User: How does a small helical protein grip a surface made largely of loops and crowded with carboxylates, which water already solvates well? That is the problem posed by this site on a DUF3558 domain-containing protein from Saccharopolyspora.

The target sequence, possibly one domain of the protein: MTRFGAARLGLVGLAVAASLAACGQGEQVASPKDPSNESPCDLVPSQTIHELGFHEAGEETTDGCTWKSAGGGVELAVGVEPERSVQDFRDEAAKYSDFGELTVGEHPAVRANSGDPKADGKCELVVAANAEQAVSAKAKIPSGATADPCALAQRALDAAVPSWPAAE

The starting minibinder, 65 residues long: NLLAEIAETEYYVDMYKRIIRYIRNNDDGGVSKKEKFKALRHAIRMAGKYRYRLRLLKEELAAAQ

A model of the two together, with the target as the first chain:
């Protein structure tokens, strides 16, 4: 009887200590990814691009890759952030009138916009590939449409994150 | 030693940061768009790899102190 009680108290104590240590480390990415081995147009799986309604080839730019719908009303741009991590976006949160925390592909992410995504029909999401590298997705839809540009960006990145190689 | 590795890694982070900024802000005459994009991808990849390595080295240093 007493042995079981003491063992349970000891296990609870250890679990509490482990939880505190995890909280004290700051942001961690449990399965860090290296997105920079791929062409920007390969950051999102081609099947996902087709399921999202993009049937034309993506166009590489200095900012990444851009897909456009056949009518040109819907756009998706995805790229590795050249200089900023997700933490850098958080440190600049005051610059964004629309800023929030979320999880994308089981990775930490932020929404960071200078306007109202629903009203503007534009949304940027930025997901942590690892603690120092981020990938942005910028979705644009016609502003009068019922579709949610943030949902489009999130669907793209939810599929993209697990497709990236593991970081060292 | 660990401090030397950190200093070397910081040098490469800064070097690729400057390369990225140069490529994005300048028209390099005699270089095709394809070559420009390839160079930019490489610089972004290298900058990211060195930033991540730098973070790991700094975490190791903190754990040693």
């Amino acid at each position: 009887m007493t042995r079981f009680g003491a063992a349970r108290l000891g296990l609870v104590g250890l679990a509490v200590a482990a939880s505190l240590a995890a909280c004290g480390q700051g942001e961690q990415v449990a399965s860090p990814k290296d997105p920079s081995n791929e062409s920007p147009c390969d950051l999102v799986p081609s099947q996902t691009i087709h399921e999202l309604g993009f049937h034309e080839a993506g166009e590489e730019t200095t900012d990444g890759c851009t897909w456009k719908s056949a009518g040109g009303g819907v756009e998706l741009a995805v790229g590795v952030e050249p200089e900023r991590s997700v933490q850098d976006f958080r440190d600049e949160a005051a610059k964004y009138s629309d800023f929030g925390e979320l999880t994308v592909g089981e990775h930490p992410a932020v929404r960071a916009n200078s306007g109202d995504p629903k009203a503007d029909g534009k949304c940027e999401l930025v997901v942590a590939a690892n603690a120092e590298q981020a990938v942005s997705a910028k979705a644009k839809i016609p502003s009068g449409a019922t579709a949610d540009p943030c949902a489009l960006a999130q669907r793209a990145l939810d599929a993209a994150v697990p497709s990236w190689p593991a970081a060292e | 030693n660990l401090l030397a590795e950190i200093a070397e890694t910081e040098y490469y982070v800064d070097m690729y940061k400057r390369i990225i900024r140069y490529i994005r802000n300048n028209d390099d005459g005699g270089v095709s768009k394809k070559e420009k994009f390839k160079a930019l991808r490489h610089a972004i990849r290298m900058a990211g790899k060195y930033r991540y390595r730098l973070r790991l080295l700094k975490e190791e240093l903190a754990a040693a102190q």

Reply: It can pair those charges and cover the nonpolar atoms between them. All the structures and binding outcomes here are computed predictions, not measurements.

On the binder's first helix, Ile20 rests against target Pro82, while Arg21 and Arg24 form salt bridges with target Glu83 and Asp63. On the second, Phe37 covers the target loop from Glu60 to Thr62, Ile44 meets target Val80 and Pro82, and Arg51 and Arg55 reach target Glu132. Each variant is built from the best design so far, the incumbent, and compared with it.

User: Does R51E weaken the interaction between the binder and the target?

Reply: Yes, it is predicted to weaken it severely. Binder Arg51 lies against target Glu132 and hydrogen-bonds to its backbone. The variant cannot be placed reliably, so its contacts are unknown, but glutamate cannot donate that bond and probably suffers repulsion from the nearby acids.

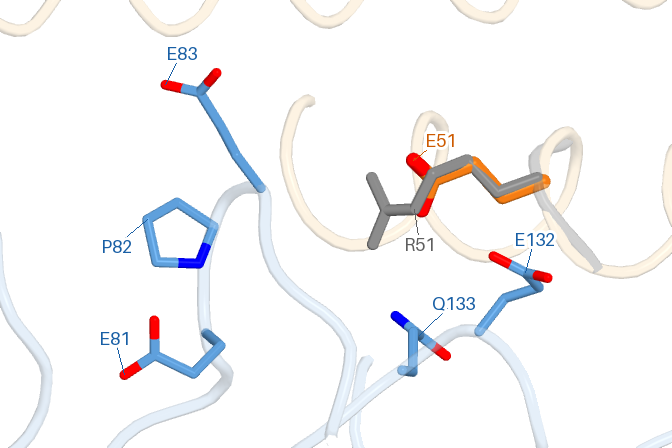
R51E is laid onto the earlier design's pose, with the old side chain gray, the new one orange, and target Glu81, Pro82, Glu83, Glu132 and Gln133 blue. Each close-up shows one of several predicted models, with close polar atoms joined by dashes; a bond that most other predictions lack is treated as absent in the text.

User: Does F37H leave the binder's affinity intact?

Reply: No, predicted affinity drops. Binder Phe37 covers target Glu60, Thr61 and Thr62, whereas the histidine variant has no dependable docking geometry. Its smaller, more polar ring may be less suited to burial against that loop.

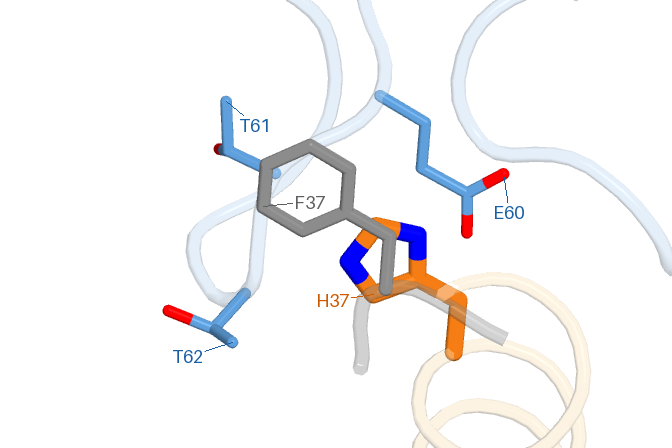
F37H is shown with target Glu60, Thr61 and Thr62.

User: How does binding shift, if at all, with G48A?

Reply: It shifts upward in the prediction. Gly48, on the binder's second helix, only grazes target Gln133, while alanine settles against it, although binder Ile44 loses contact with target Val80. The methyl group plausibly fills a small gap, and alanine also favors a helix more than glycine does. This variant becomes the incumbent.

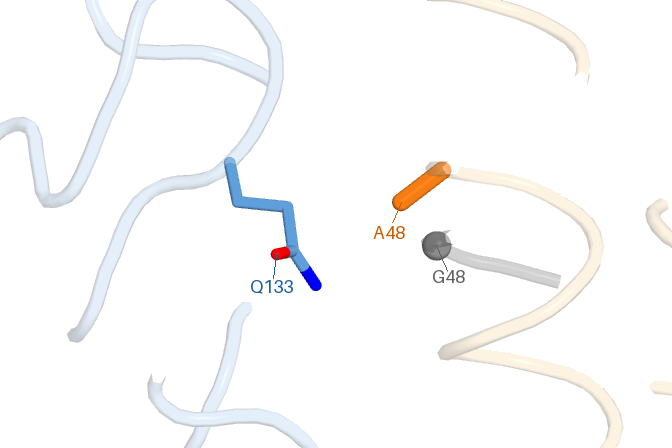
G48A is shown with target Gln133.

User: Does R21V weaken the interaction?

Reply: Yes, the modelled interaction is weaker. Binder Arg21 both lies along target Glu83 and pairs with its charge, but valine hardly reaches it. A short, neutral side chain seems unable to do either job.

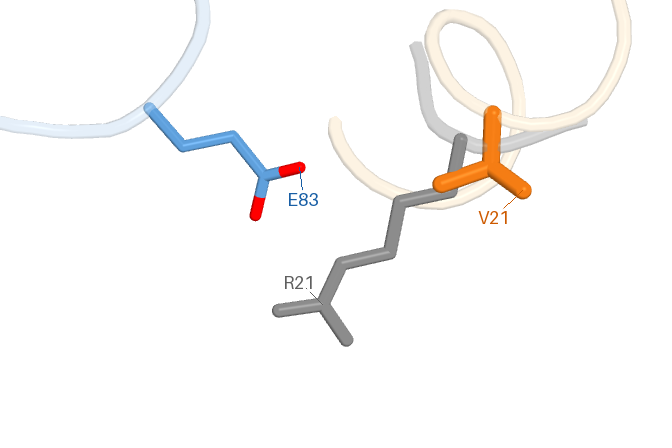
R21V is shown with target Glu83.

User: Is affinity preserved with A48H?

Reply: No, computed affinity falls. Histidine contacts target Gln133 as alanine does. Elsewhere, binder Arg51 gains a salt bridge to target Asp88, and binder Arg55 gains packing against target Glu132. These contacts do not explain the loss, though the ring may be too bulky for this spot.

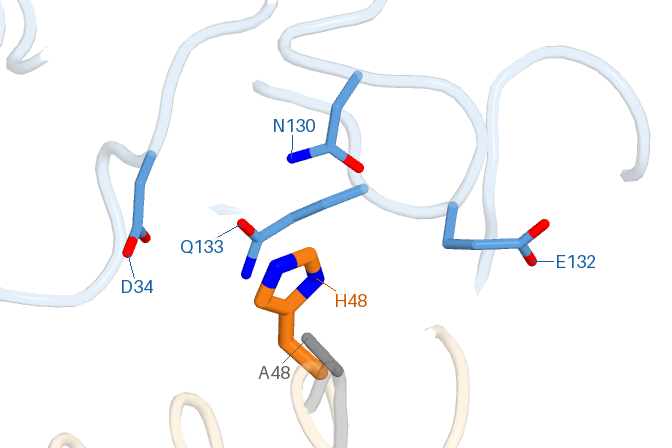
A48H is shown with target Asp34, Asn130, Glu132 and Gln133.

User: Can you tell me whether binding shifts with R55K?

Reply: It is predicted to shift downward. Arg55, on the binder's second helix, forms a salt bridge with target Glu132, which lysine merely brushes. New contacts from binder Arg51 to target Glu83 and from binder Tyr52 to target Ala131 do not make up the difference. Charge alone appears insufficient, and arginine's reach and broad guanidinium group probably matter.

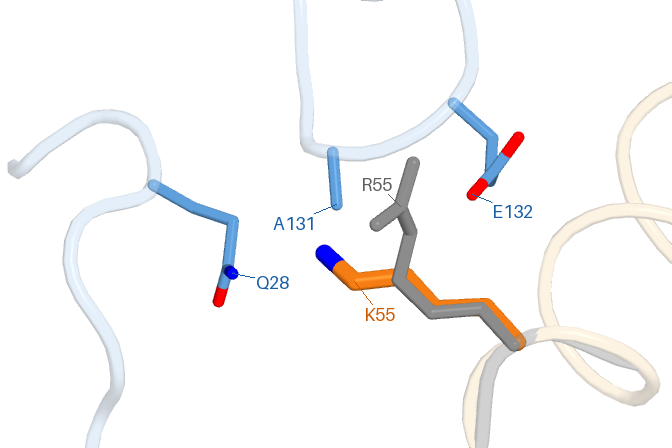
R55K is shown with target Gln28, Ala131 and Glu132, with the old binder laid onto the new pose.

User: Does E59V loosen the binder's hold?

Reply: No, the predicted interaction is essentially unaffected. Glu59, near the end of the binder's second helix, skims target Cys23, and valine is just as loosely associated with target Gln25. Neither seems to contribute much, and the incumbent keeps glutamate.

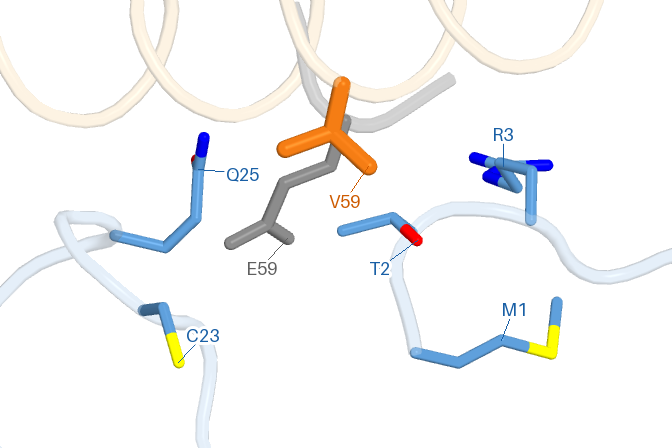
E59V is shown with target Met1, Thr2, Arg3, Cys23 and Gln25.

User: Does F37N leave affinity intact?

Reply: No, predicted affinity drops sharply. Binder Phe37's contacts with target Glu60 through Thr62 give way to a complex with no well-defined arrangement. Asparagine is smaller than histidine and also polar, so both results suggest that this loop needs a substantial nonpolar partner.

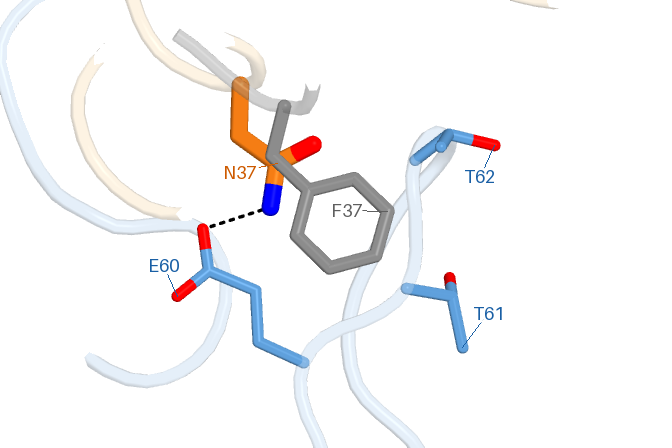
F37N is shown with target Glu60, Thr61 and Thr62.

User: What happens to binding with R24M?

Reply: It shifts far downward in the prediction. In the incumbent, binder Arg24 pairs with target Asp63 and leans on target Pro82. The variant's placement is too uncertain to assign contacts. Methionine retains a long side chain but has no charge, which points to the salt bridge as the likely loss.

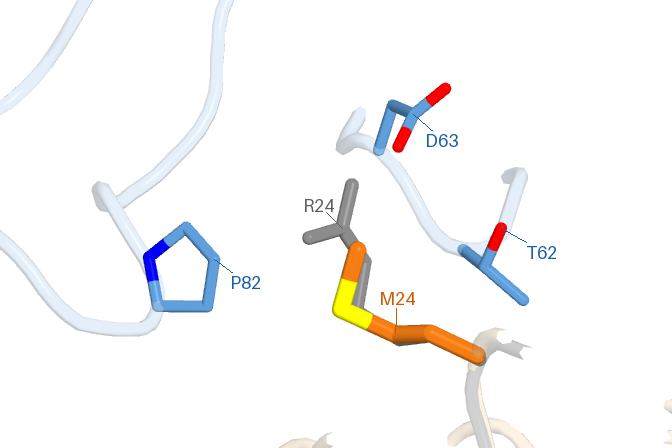
R24M is laid onto the earlier design's pose beside target Thr62, Asp63 and Pro82.

User: Does F37L weaken the interaction?

Reply: No, modelled binding is about the same. Leucine covers target Glu60, Thr61 and Thr62 just as phenylalanine does. Taken with histidine and asparagine, this suggests that binder position 37 needs hydrophobic bulk, whether aromatic or not. Binder Lys33 also gains a hydrogen bond to the backbone of target Glu60, but with no clear benefit overall, Phe37 stays.

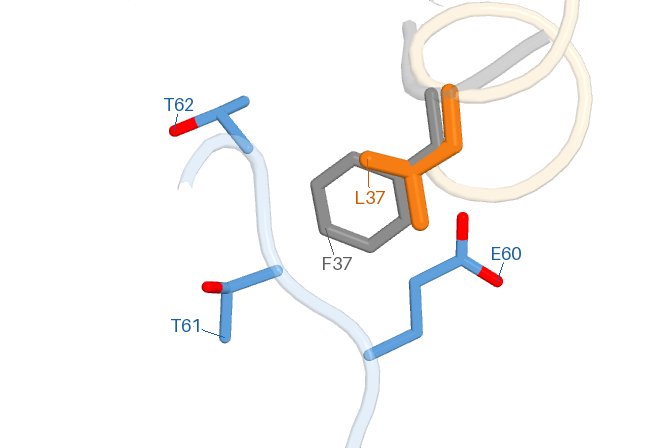
F37L is shown with target Glu60, Thr61 and Thr62.

User: Does affinity hold with R45K?

Reply: Yes, predicted affinity is intact. Arg45, on the binder's second helix, touches target Ser36 and hydrogen-bonds to target Asn37. Lysine keeps the Ser36 contact and exchanges the hydrogen bond for a salt bridge with target Asp34. It looks like an even trade, and the mutation is not carried forward.

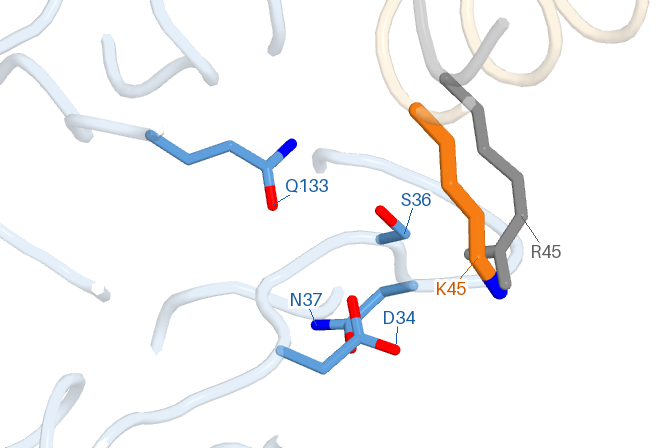
R45K is shown with target Asp34, Ser36, Asn37 and Gln133.

User: How does binding move, if at all, with I20F?

Reply: Computed binding falls steeply. Binder Ile20 makes only glancing contact with target Pro82 in the incumbent, and the variant yields no trustworthy binding geometry. Losing so light a contact hardly explains the result. The rigid ring might crowd the target loop or disturb how the binder's helices fit together.

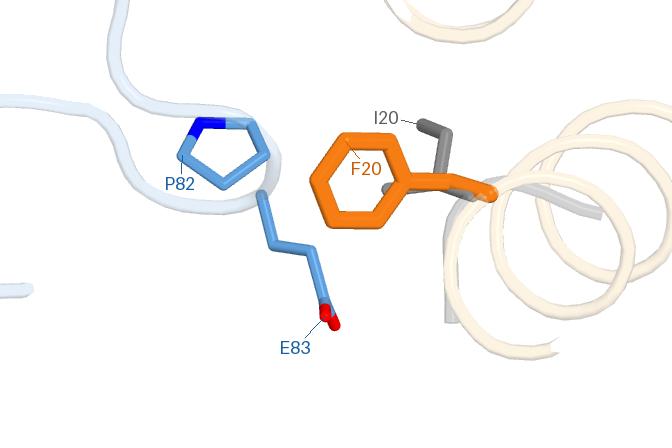
I20F is laid onto the earlier design's pose beside target Pro82 and Glu83.

User: Does A48K weaken the interaction?

Reply: Yes, the predicted interaction is much weaker. Lysine keeps alanine's contact with target Gln133 and even adds a salt bridge to target Asp34, so the contacts do not account for it. Since alanine outperforms glycine, histidine and lysine, binder position 48 probably has comfortable room for a methyl group and little more.

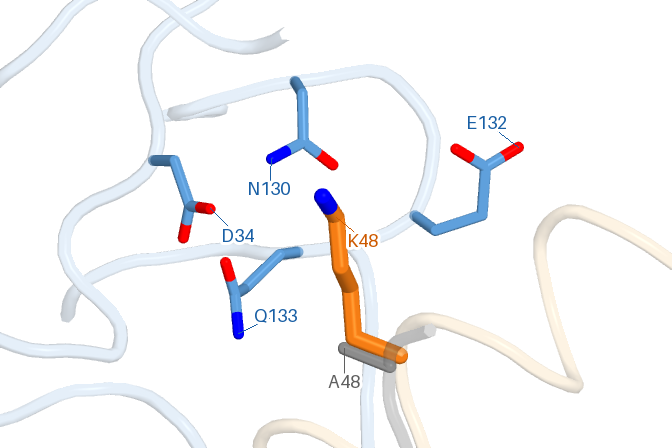
A48K is shown with target Asp34, Asn130, Glu132 and Gln133.

User: Does A47F leave affinity as it is?

Reply: No, predicted affinity actually increases. Ala47, on the binder's second helix, has no consistent contact with the target, whereas phenylalanine reaches target Glu83. Binder Arg51 also rearranges, moving its hydrogen bond from the backbone of target Glu132 to that of Glu83 and gaining salt bridges with target Asp88 and Glu132. The benefit could come from the ring's own packing, from that network or from both. A47F joins G48A in the incumbent.

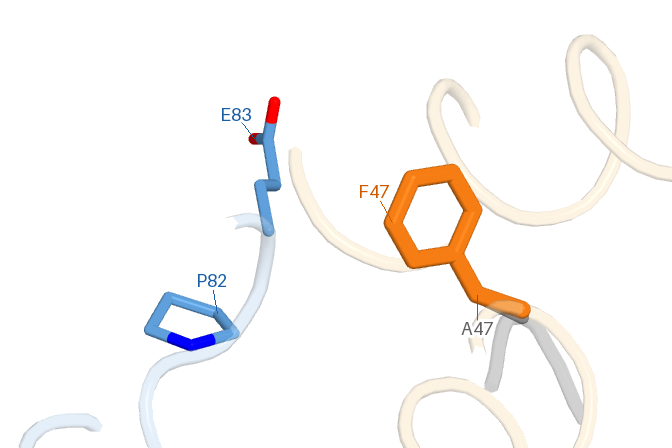
A47F is shown with target Pro82 and Glu83.

User: Could you tell me how binding responds to Y52K?

Reply: It is predicted to shift upward. At this position on the binder's second helix, tyrosine and lysine both lie against target Glu132. Meanwhile, binder Arg45 loses its hydrogen bond to target Asn37, and binder Arg51 its salt bridge to target Glu132. The contacts offer no clear explanation, though extra positive charge may suit the acidic surroundings even without a new salt bridge. The incumbent takes on Y52K.

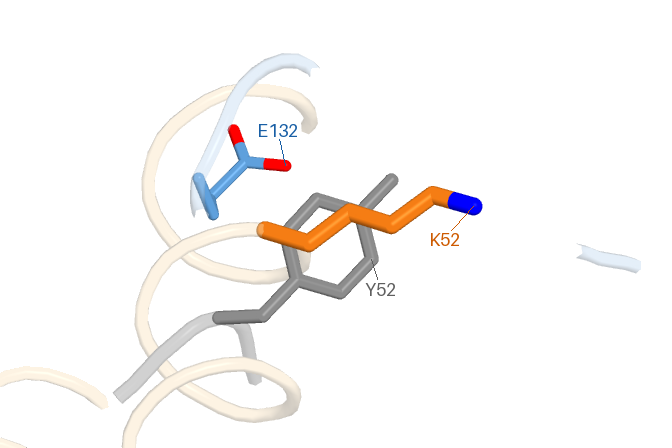
Y52K is shown with target Glu132.

User: Does H42E weaken the interaction?

Reply: No, the computed interaction is essentially unchanged. Neither histidine nor glutamate at this position on the binder's second helix keeps in touch with the target, which probably explains the tolerance. Binder Lys52 gains a hydrogen bond to the backbone of target Glu168 without evident benefit, and His42 stays.

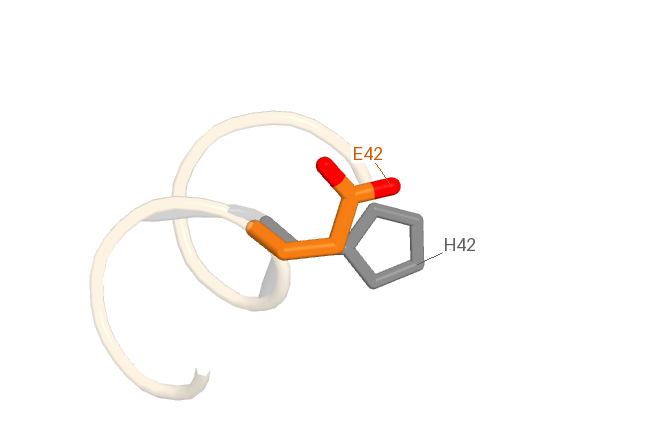
H42E is shown with no target residue close enough to be drawn.

User: Which design comes out best overall?

Reply: G48A+A47F+Y52K, which is predicted to bind far better than the starting design and has a confidently modelled interface.

Its sequence: NLLAEIAETEYYVDMYKRIIRYIRNNDDGGVSKKEKFKALRHAIRMFAKYRKRLRLLKEELAAAQ

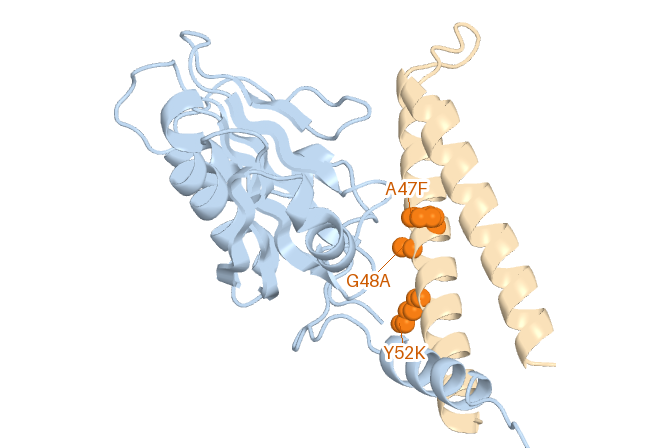
The whole final complex is shown with the target pale blue, the binder pale orange and the side chains changed by G48A+A47F+Y52K as orange spheres.

User: What does this target want from a binder?

Reply: The predictions favor positive side chains that reach particular carboxylates: binder Arg21 to target Glu83, Arg24 to Asp63, Arg51 to Asp88 and Arg55 to Glu132. Lysine serves as well as arginine at binder position 45 and better than tyrosine at 52, but falls short at 55.

They also favor nonpolar side chains sized to their places on the binder: phenylalanine or leucine at 37 against the target's Glu60 to Thr62 loop, isoleucine at 20 beside target Pro82, phenylalanine at 47 against target Glu83, and alanine at 48 against target Gln133. Binder Leu40, Arg41 and Ile44 also make contacts, though no variant tests them, while positions 42 and 59 tolerate the mutations tried.

For predicted affinity, the things to avoid in the binder are an acid at 51, loss of the positive charge at 21 or 24, polar replacements at 37, a large ring at 20, and bulky side chains at 48, even one that adds a salt bridge.